The target is the cyanophage baseplate Pam3 plug gp18 domain-containing protein from Caudoviricetes, possibly a single domain of it.

Target sequence: MQAINLNPVPNQSIAFNVDGAYWQVHLFQSLAFVCADVTRNGVALVTGVRCFVGQPLIPYSYLSEPNFGNFVFDNEVDWRNFGTSCNLFYLEKKETEQFELLRLNGGASTV

Starting nanobody, numbered sequentially along the chain: QVQLVESGGGLVQPGRSLRLSCAASGYDLFGRYMAWYRQAPGKQRELVASIFLSIPIYYADSVKGRFTISRDNGKNTVYLQMNSLKPEDTAVYYCNVNFGEYWGQGTQVTVSS

Folding the sequences together gives this model.
């Protein structure tokens, strides 16, 4: 997993290479919510999705066999707190699956 | 060499608070899965709380509303704040990382009048 450097501003566009792809993320305040546009290798995956803590930005249910990771905010989404208490993480495919599985099962795991 | 060191245990009266710490060396926690377990004498080890990134993802029903898991990525440390302690919370508390791969040696918590 990798932390994505964010600025504490209500509108920003960032571009970076992670997990063998070129990503572009646009984060913007729209009324009461931070929203995101996400592009991978020039292909728009989501447009104007509302950002909530622990909810992956990209809904894989609309994609045929996605082989890439996802983005997750680790705290309540507020642009004033970007880079301090609110951080965006890129989780690789396996890490995303593990995160979602843990949330479904209430974090229960057998040792 | 990976080491996990729990601290903050002790003997306290019912209704008091303790804060447990799990500090890692030789292993970067960095938002990875971490869990607190506890084991009372003659009982099976039970999951108490777990965290992924800075997001608490599990609390046992017996501790909900009283215990809070958190992490400080800058200190490579995960915490368990235990409020309103009850005699039933008496156990050895263990931190665990990477789904059972690494365990600390445990810290004793005793809640008794």
């Amino acid at each position: 997993m990798q932390a994505i450097n964010l600025n504490p501003v209500p509108n920003q566009s960032i571009a970076f290479n992670v997990d063998g792809a070129y990503w572009q993320v646009h984060l913007f305040q729209s009324l009461a919510f931070v929203c995101a546009d996400v592009t991978r290798n020039g292909v728009a995956l989501v447009t104007g999705v509302r950002c909530f803590v622990g909810q992956p930005l990209i809904p894989y249910s609309y994609l045929s066999e996605p082989n890439f990771g996802n983005f997750v905010f680790d705290n309540e989404v507020d642009w004033r707190n970007f880079g301090t208490s609110c951080n965006l993480f890129y989780l690789e495919k396996k890490e995303t699956e593990q995160f979602e599985l843990l949330r479904l099962n209430g974090g229960a795991s057998t040792v | 060499q990976v080491q996990l060191v729990e601290s903050g245990g002790g003997l306290v009266q019912p209704g008091r608070s303790l804060r447990l710490s799990c500090a890692a060396s030789g292993y970067d926690l960095f938002g990875r899965y971490m869990a607190w377990y506890r084991q009372a004498p003659g009982k099976q080890r039970e999951l108490v709380a777990s965290i992924f990134l800075s997001i608490p993802i599990y609390y046992a029903d017996s501790v909900k509303g009283r215990f809070t898991i958190s992490r400080d990525n800058g200190k490579n440390t995960v915490y368990l704040q235990m409020n309103s302690l009850k005699p039933e919370d008496t156990a050895v508390y263990y931190c665990n990382v990477n789904f059972g791969e690494y365990w600390g040696q445990g810290t004793q918590v005793t809640v008794s009048s």

Every structure, gain, loss and tie described here is computed rather than measured.

## Trial 1

Q: What does G31->S + I55->V, in CDR1 and CDR2, do to the starting design?

A: The variant is predicted to bind worse, so the start remains the working design. Binder G31 grazes target M1, while I55 rests against target V53, D74 and F99. The shorter valine may fill that patch less well, but the variant has no reliable pose, and either mutation could be responsible.

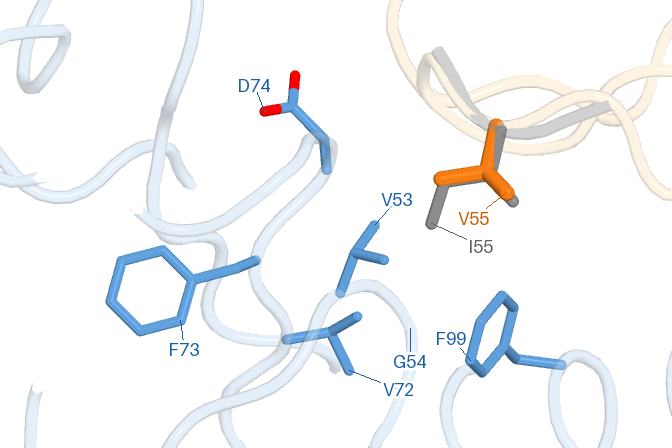
I55->V laid onto the earlier pose, with the old side chain gray, the new one orange, and target residues including V53, D74 and F99 blue. In every panel, a dashed line is a polar contact in that particular model; the text follows the consensus of the predictions, so the two can differ.

## Trial 2

Q: How does P56->L + N96->V, in CDR2 and CDR3, fare?

A: It ranks better and becomes the working design. Binder P56 has no lasting contact, whereas L56 lies against the target helix at F99, L102 and R103. Binder R32 also gains a salt bridge to target E95. Covering the helix's nonpolar face plausibly helps, though binder position 96, without steady contact before or after, could contribute indirectly.

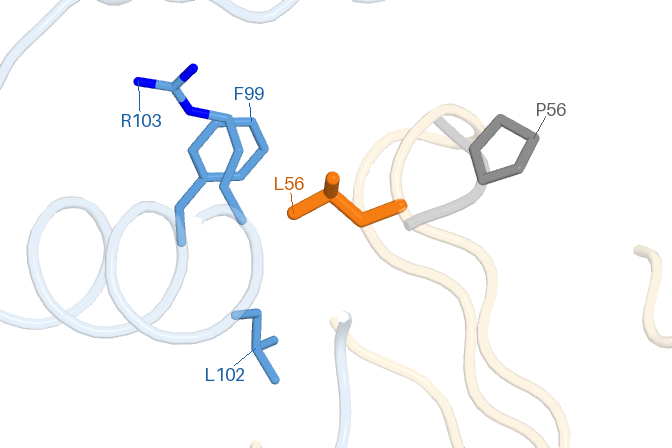
P56->L beside target F99, L102 and R103.

## Trial 3

Q: What happens with L53->F alone, in CDR2?

A: Predicted binding is about the same, and the working design keeps leucine. Both side chains touch target M1, V72, F89 and F99, and phenylalanine trades target L91 for D74. This largely hydrophobic patch seems to accept either.

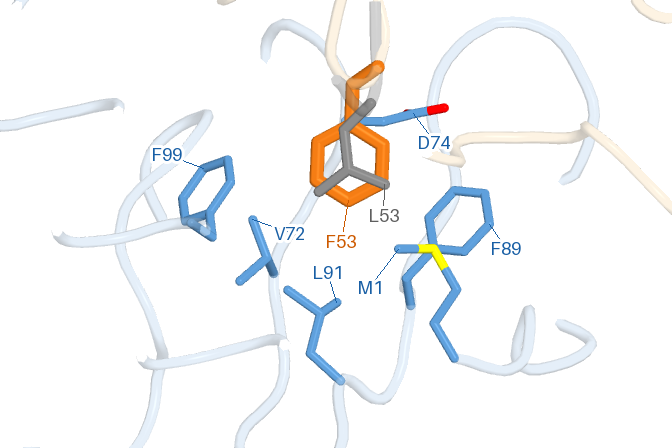
L53->F among target M1, V72, D74, F89, L91 and F99.

## Trial 4

Q: What about R32->S + L53->F + I55->F, across CDR1 and CDR2?

A: The combination is predicted to bind more tightly and is carried forward. Binder F55 keeps target V53, D74 and F99 and adds G54, while binder F53 again swaps target L91 for D74. Between them, binder S54 gains a hydrogen bond to the target D74 backbone. Binder S32 gives up the salt bridge to target E95, which therefore looks dispensable. Fuller aromatic packing may explain the gain, but no mutation can be credited alone.

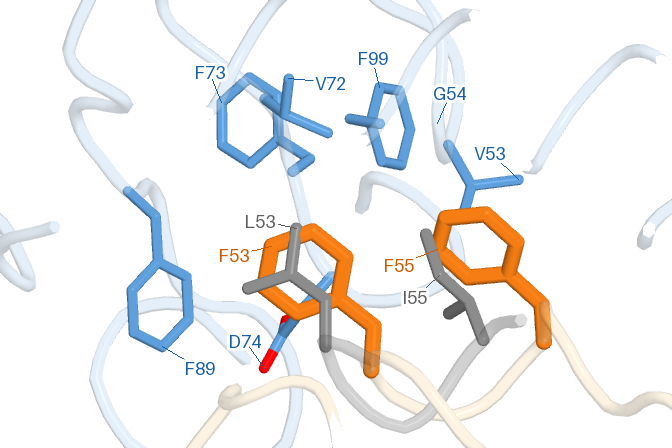
L53->F + I55->F with target V53, G54, V72, D74, F89 and F99.

## Trial 5

Q: How does G31->S + S32->L + S54->H, in the same loops, compare?

A: It ranks far worse and is dropped. Binder S31 hydrogen-bonds to target D74 and L32 leans on target M1. However, binder H54 only brushes target D74 and N75, losing serine's bond to the backbone, and binder F30 leaves target N87. Histidine may be too bulky for a spot that suits a small hydroxyl, although the CDR1 mutations could also hurt.

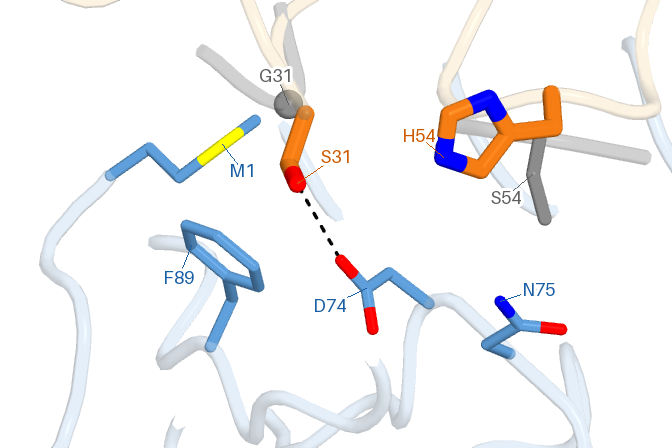
G31->S + S54->H near target M1, D74, N75 and F89.

## Trial 6

Q: What follows from D28->T + F52->W + F53->L, also in CDR1 and CDR2?

A: These mutations are expected to reduce affinity and are not kept. Binder W52 adds target L91, E95 and Q98 to its contacts, binder L53 loses target M1, and binder position 28 stays uninvolved. Touching more residues need not mean fitting better: tryptophan may crowd the site, though its effect is not isolated.

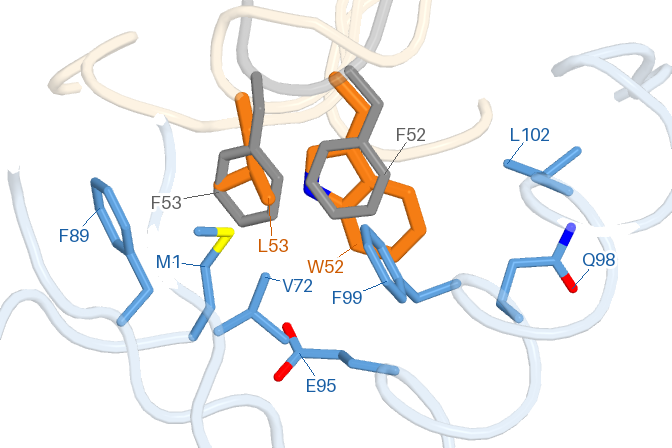
F52->W + F53->L with target M1, V72, F89, E95, Q98, F99 and L102.

## Trial 7

Q: What is the effect of F30->I + F99->R, in CDR1 and CDR3?

A: The variant is predicted to bind far more weakly and is discarded. Binder I30 retains target F89 but loses N87. Binder F99 sits against target Q98 and L102, whereas arginine leaves that helix for target S109. Removing both rings probably costs more than is recovered through new hydrogen bonds from binder S50 and S54.

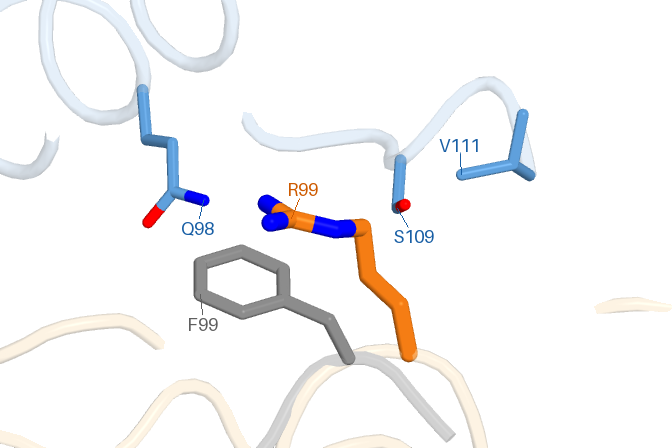
Binder F99->R near target Q98, S109 and V111, with the old binder laid onto the new pose.

## Trial 8

Q: How does F55->L + F99->L, in CDR2 and CDR3, turn out?

A: It ranks far worse, and both phenylalanines stay. Binder F55 covers target V53, G54, D74 and F99, and binder F99 meets target Q98 and L102. The variant cannot be placed with confidence. Since leucine is also nonpolar, ring size or shape may matter at one or both positions.

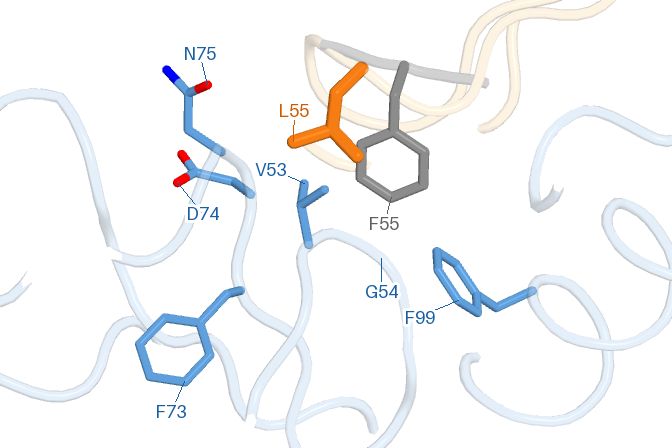
F55->L with target V53, G54, D74 and F99.

## Trial 9

Q: What does F30->V + F53->Y, in CDR1 and CDR2, do?

A: The pair is predicted to impair binding severely and is set aside. Binder F30 contacts target N87 and F89, and binder F53 occupies the patch around target V72, F89 and F99. Valine may fall short, or tyrosine may bury an unpaired hydroxyl, but without a dependable pose these remain guesses.

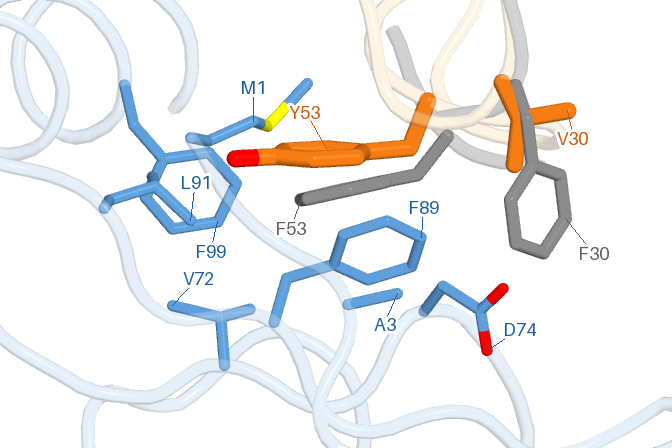
F30->V + F53->Y laid onto the earlier pose, near target M1, A3, V72, F89 and F99.

## Trial 10

Q: What comes of F53->D + Y59->I, both in CDR2?

A: This variant is predicted to bind far worse, leaving the working design unchanged. No trustworthy pose emerges. Binder Y59 has no steady contact, while aspartate would replace the F53 ring with a negative charge among nonpolar residues and beside target D74. That mismatch is a plausible cause, though it is not tested alone.

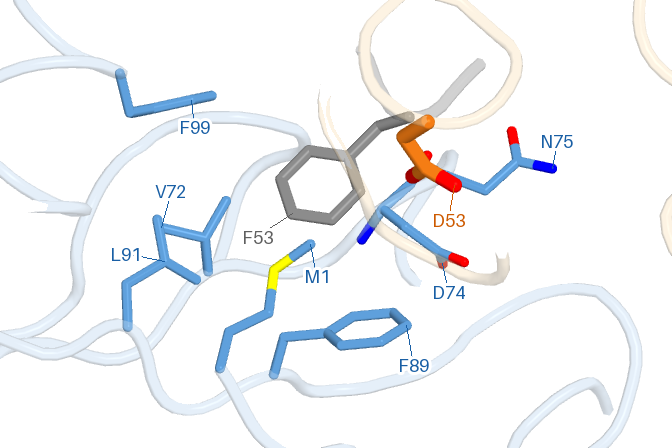
F53->D laid onto the earlier pose, among target V72, D74, F89 and F99.

## Trial 11

Q: And L56->D by itself, in CDR2?

A: It is expected to reduce affinity sharply, so leucine stays. Binder L56 lies along target F99, L102 and R103, and the variant's placement is uncertain. Although target R103 offers an opposite charge, the result suggests that this site chiefly needs nonpolar cover, in line with trial 2.

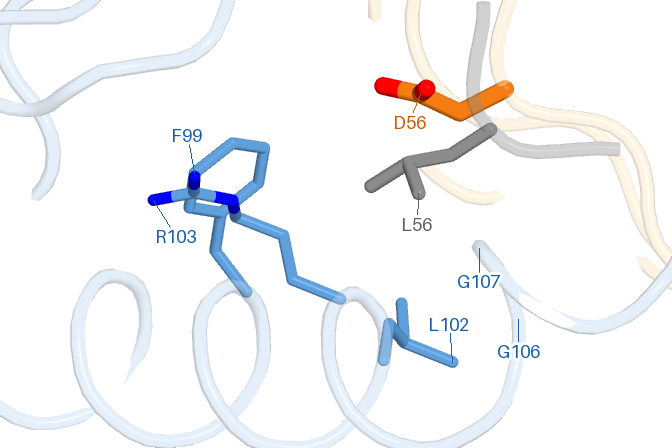
L56->D laid onto the earlier pose, beside target F99, L102 and R103.

## Trial 12

Q: Where does S32->Y + F99->I, in CDR1 and CDR3, rank?

A: It ranks worse and is not adopted. Binder Y32 hydrogen-bonds to target E95 and the M1 backbone, where serine only skims M1. Binder I99 keeps target Q98 and L102 and adds V111. Among other shifts, binder F30 loses target N87 and binder S54 loses its bond to the target D74 backbone. Those losses may outweigh the additions.

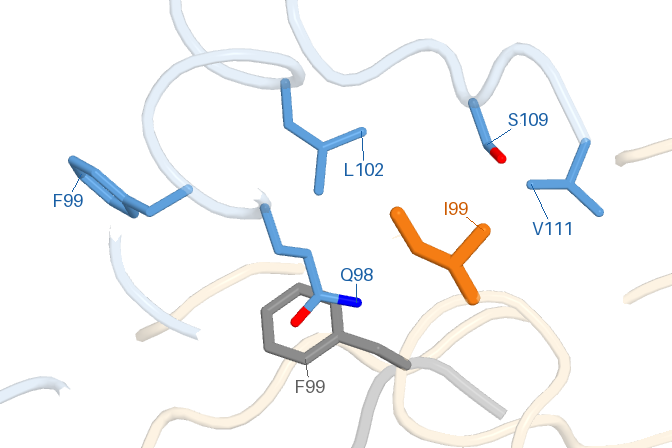
Binder F99->I with target Q98, F99, L102, S109 and V111.

## Trial 13

Q: What does N98->G in CDR3 change?

A: It is predicted to improve binding and enters the working design. Binder N98 hardly reaches target E95, and glycine makes no steady contact. Elsewhere, binder S50 gains a hydrogen bond to the target G107 backbone, while binder S54 bonds to target N75 and pairs backbone to backbone with target D74. Local contacts do not explain the gain; removing the side chain may let the nanobody settle more favorably.

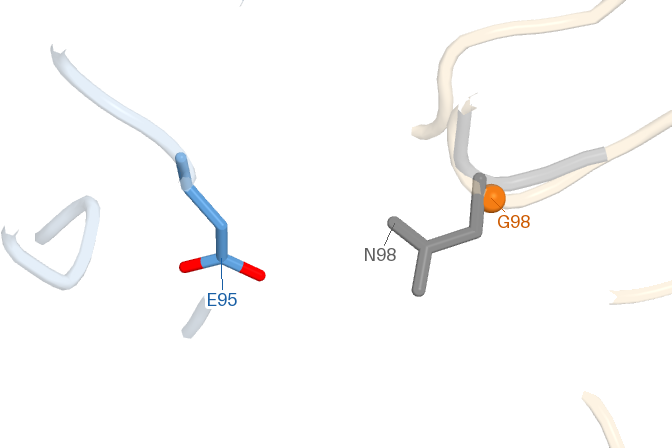
N98->G near target E95.

## Trial 14

Q: How does the design respond to S50->T + Y58->T in CDR2?

A: It is predicted to bind much more weakly, and neither mutation is kept. Binder T50 loses the bond to the target G107 backbone, and T58 scarcely reaches the target, where tyrosine rests on target G107 and A108. Bonds from binder S54 and Y37 to the target backbone also vanish. The branched threonines may unsettle the wider interface.

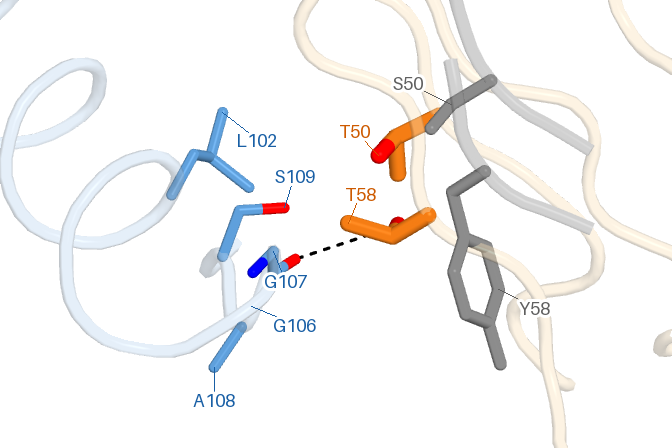
S50->T + Y58->T beside target L102, G107, A108 and S109.

## Trial 15

Q: What results from F52->M in CDR2?

A: The mutation is expected to enhance affinity and joins the working design. Binder F52 touches target M1 and F99, while methionine touches target F99 and L102. Binder S54 now nestles against target N75 and binder F99 reaches target F99, though binder F53 loses target M1. A flexible nonpolar chain may fit the helix better than a rigid ring, consistent with tryptophan's showing in trial 6.

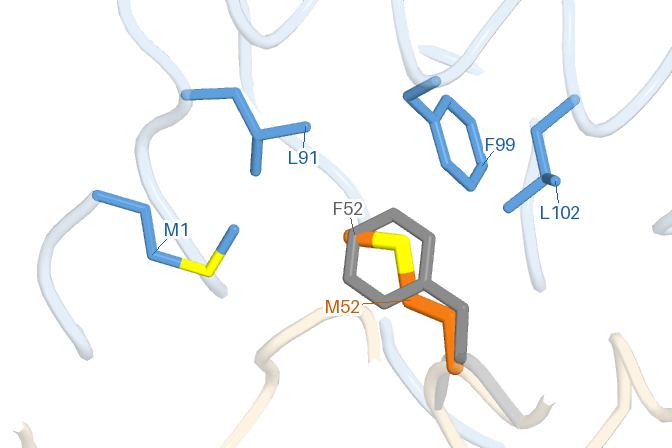
F52->M with target M1, L91, F99 and L102.

## Trial 16

Q: How does Y33->L in CDR1 compare?

A: It is predicted to bind worse, so tyrosine remains. Binder Y33 spans target L102 and S109, while leucine reaches only L102. The longer aromatic side chain seems useful for bridging the helix and the loop that follows it.

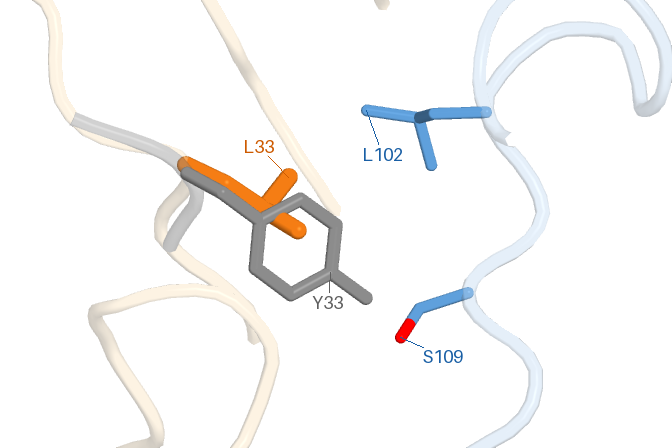
Y33->L beside target L102 and S109.

## Trial 17

Q: What about Y58->N in CDR2?

A: Asparagine ranks worse and is passed over. It keeps tyrosine's contact with target G107 but loses A108. A broad ring probably lies against these small loop residues better than a short polar side chain, which also fits trial 14.

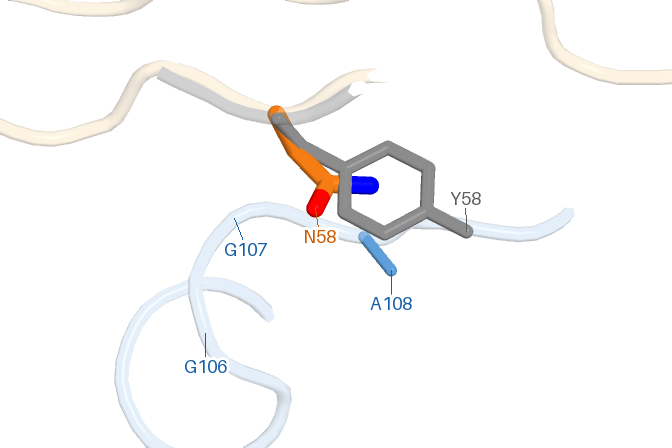
Y58->N beside target G106, G107 and A108.

## Trial 18

Q: What happens with F53->L + G98->N, restoring starting residues in CDR2 and CDR3?

A: The pair is predicted to impair binding greatly, and the working design stands. Binder L53 touches the same target residues as F53, and N98 again grazes target E95. Binder S54 loses its contacts with target N75 and its backbone pairing with target D74. This partly mirrors trial 13 and suggests that glycine matters, though leucine may share the cost.

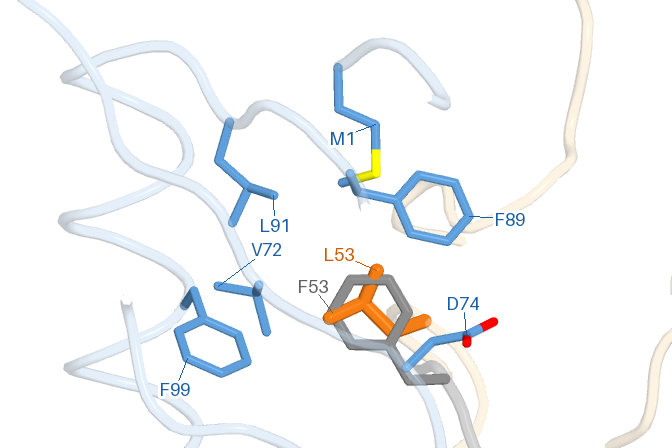
F53->L among target V72, D74, F89 and F99.

## The resulting design

The best design comes from trial 15 and ranks far better than the start, with a confidently predicted interface. It carries R32->S + F52->M + L53->F + I55->F + P56->L + N96->V + N98->G.

Its sequence: QVQLVESGGGLVQPGRSLRLSCAASGYDLFGSYMAWYRQAPGKQRELVASIMFSFLIYYADSVKGRFTISRDNGKNTVYLQMNSLKPEDTAVYYCVVGFGEYWGQGTQVTVSS

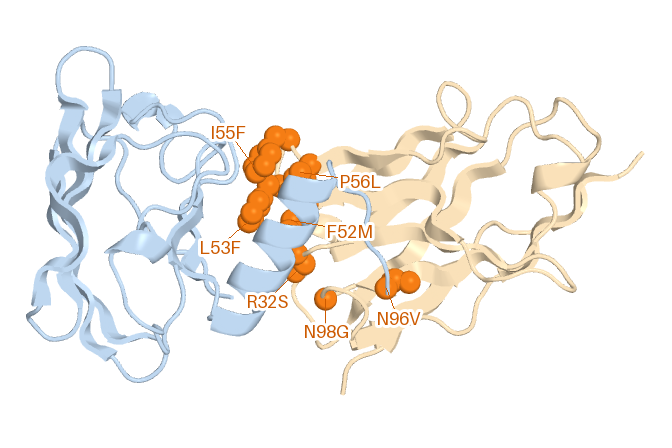
The whole final complex, with the target pale blue, the binder pale orange and side chains that differ from the start as orange spheres.

## What this target wants

The predictions favor a hydrophobic CDR2 gathered around target F99. Flexible M52 and nonpolar L56 on the binder meet the target helix, while binder F53 and F55 cover the neighboring surface around target V53, V72 and F89. Leucine ties with phenylalanine at binder position 53 in an early design, so the case for a ring there is less firm.

Around this core, the models favor small serines at binder positions 50 and 54, hydrogen-bonding to target G107 and to target D74 and N75 respectively, with glycine at binder position 98 apparently helping from a distance. They also favor keeping the binder's outer rings: F30 against target F89, Y33 against target L102 and S109, Y58 against target G107 and A108, and F99 against target Q98. Binder framework residues Y37, L47 and W103 hold the target's tail.

The predictions argue against aspartate at binder position 56 and smaller replacements for Y33 or Y58. Less directly, since the mutations come in groups, they disfavor polar groups at binder position 53, more bulk at 50, 52 or 54, and losing the rings at 30, 55 or 99.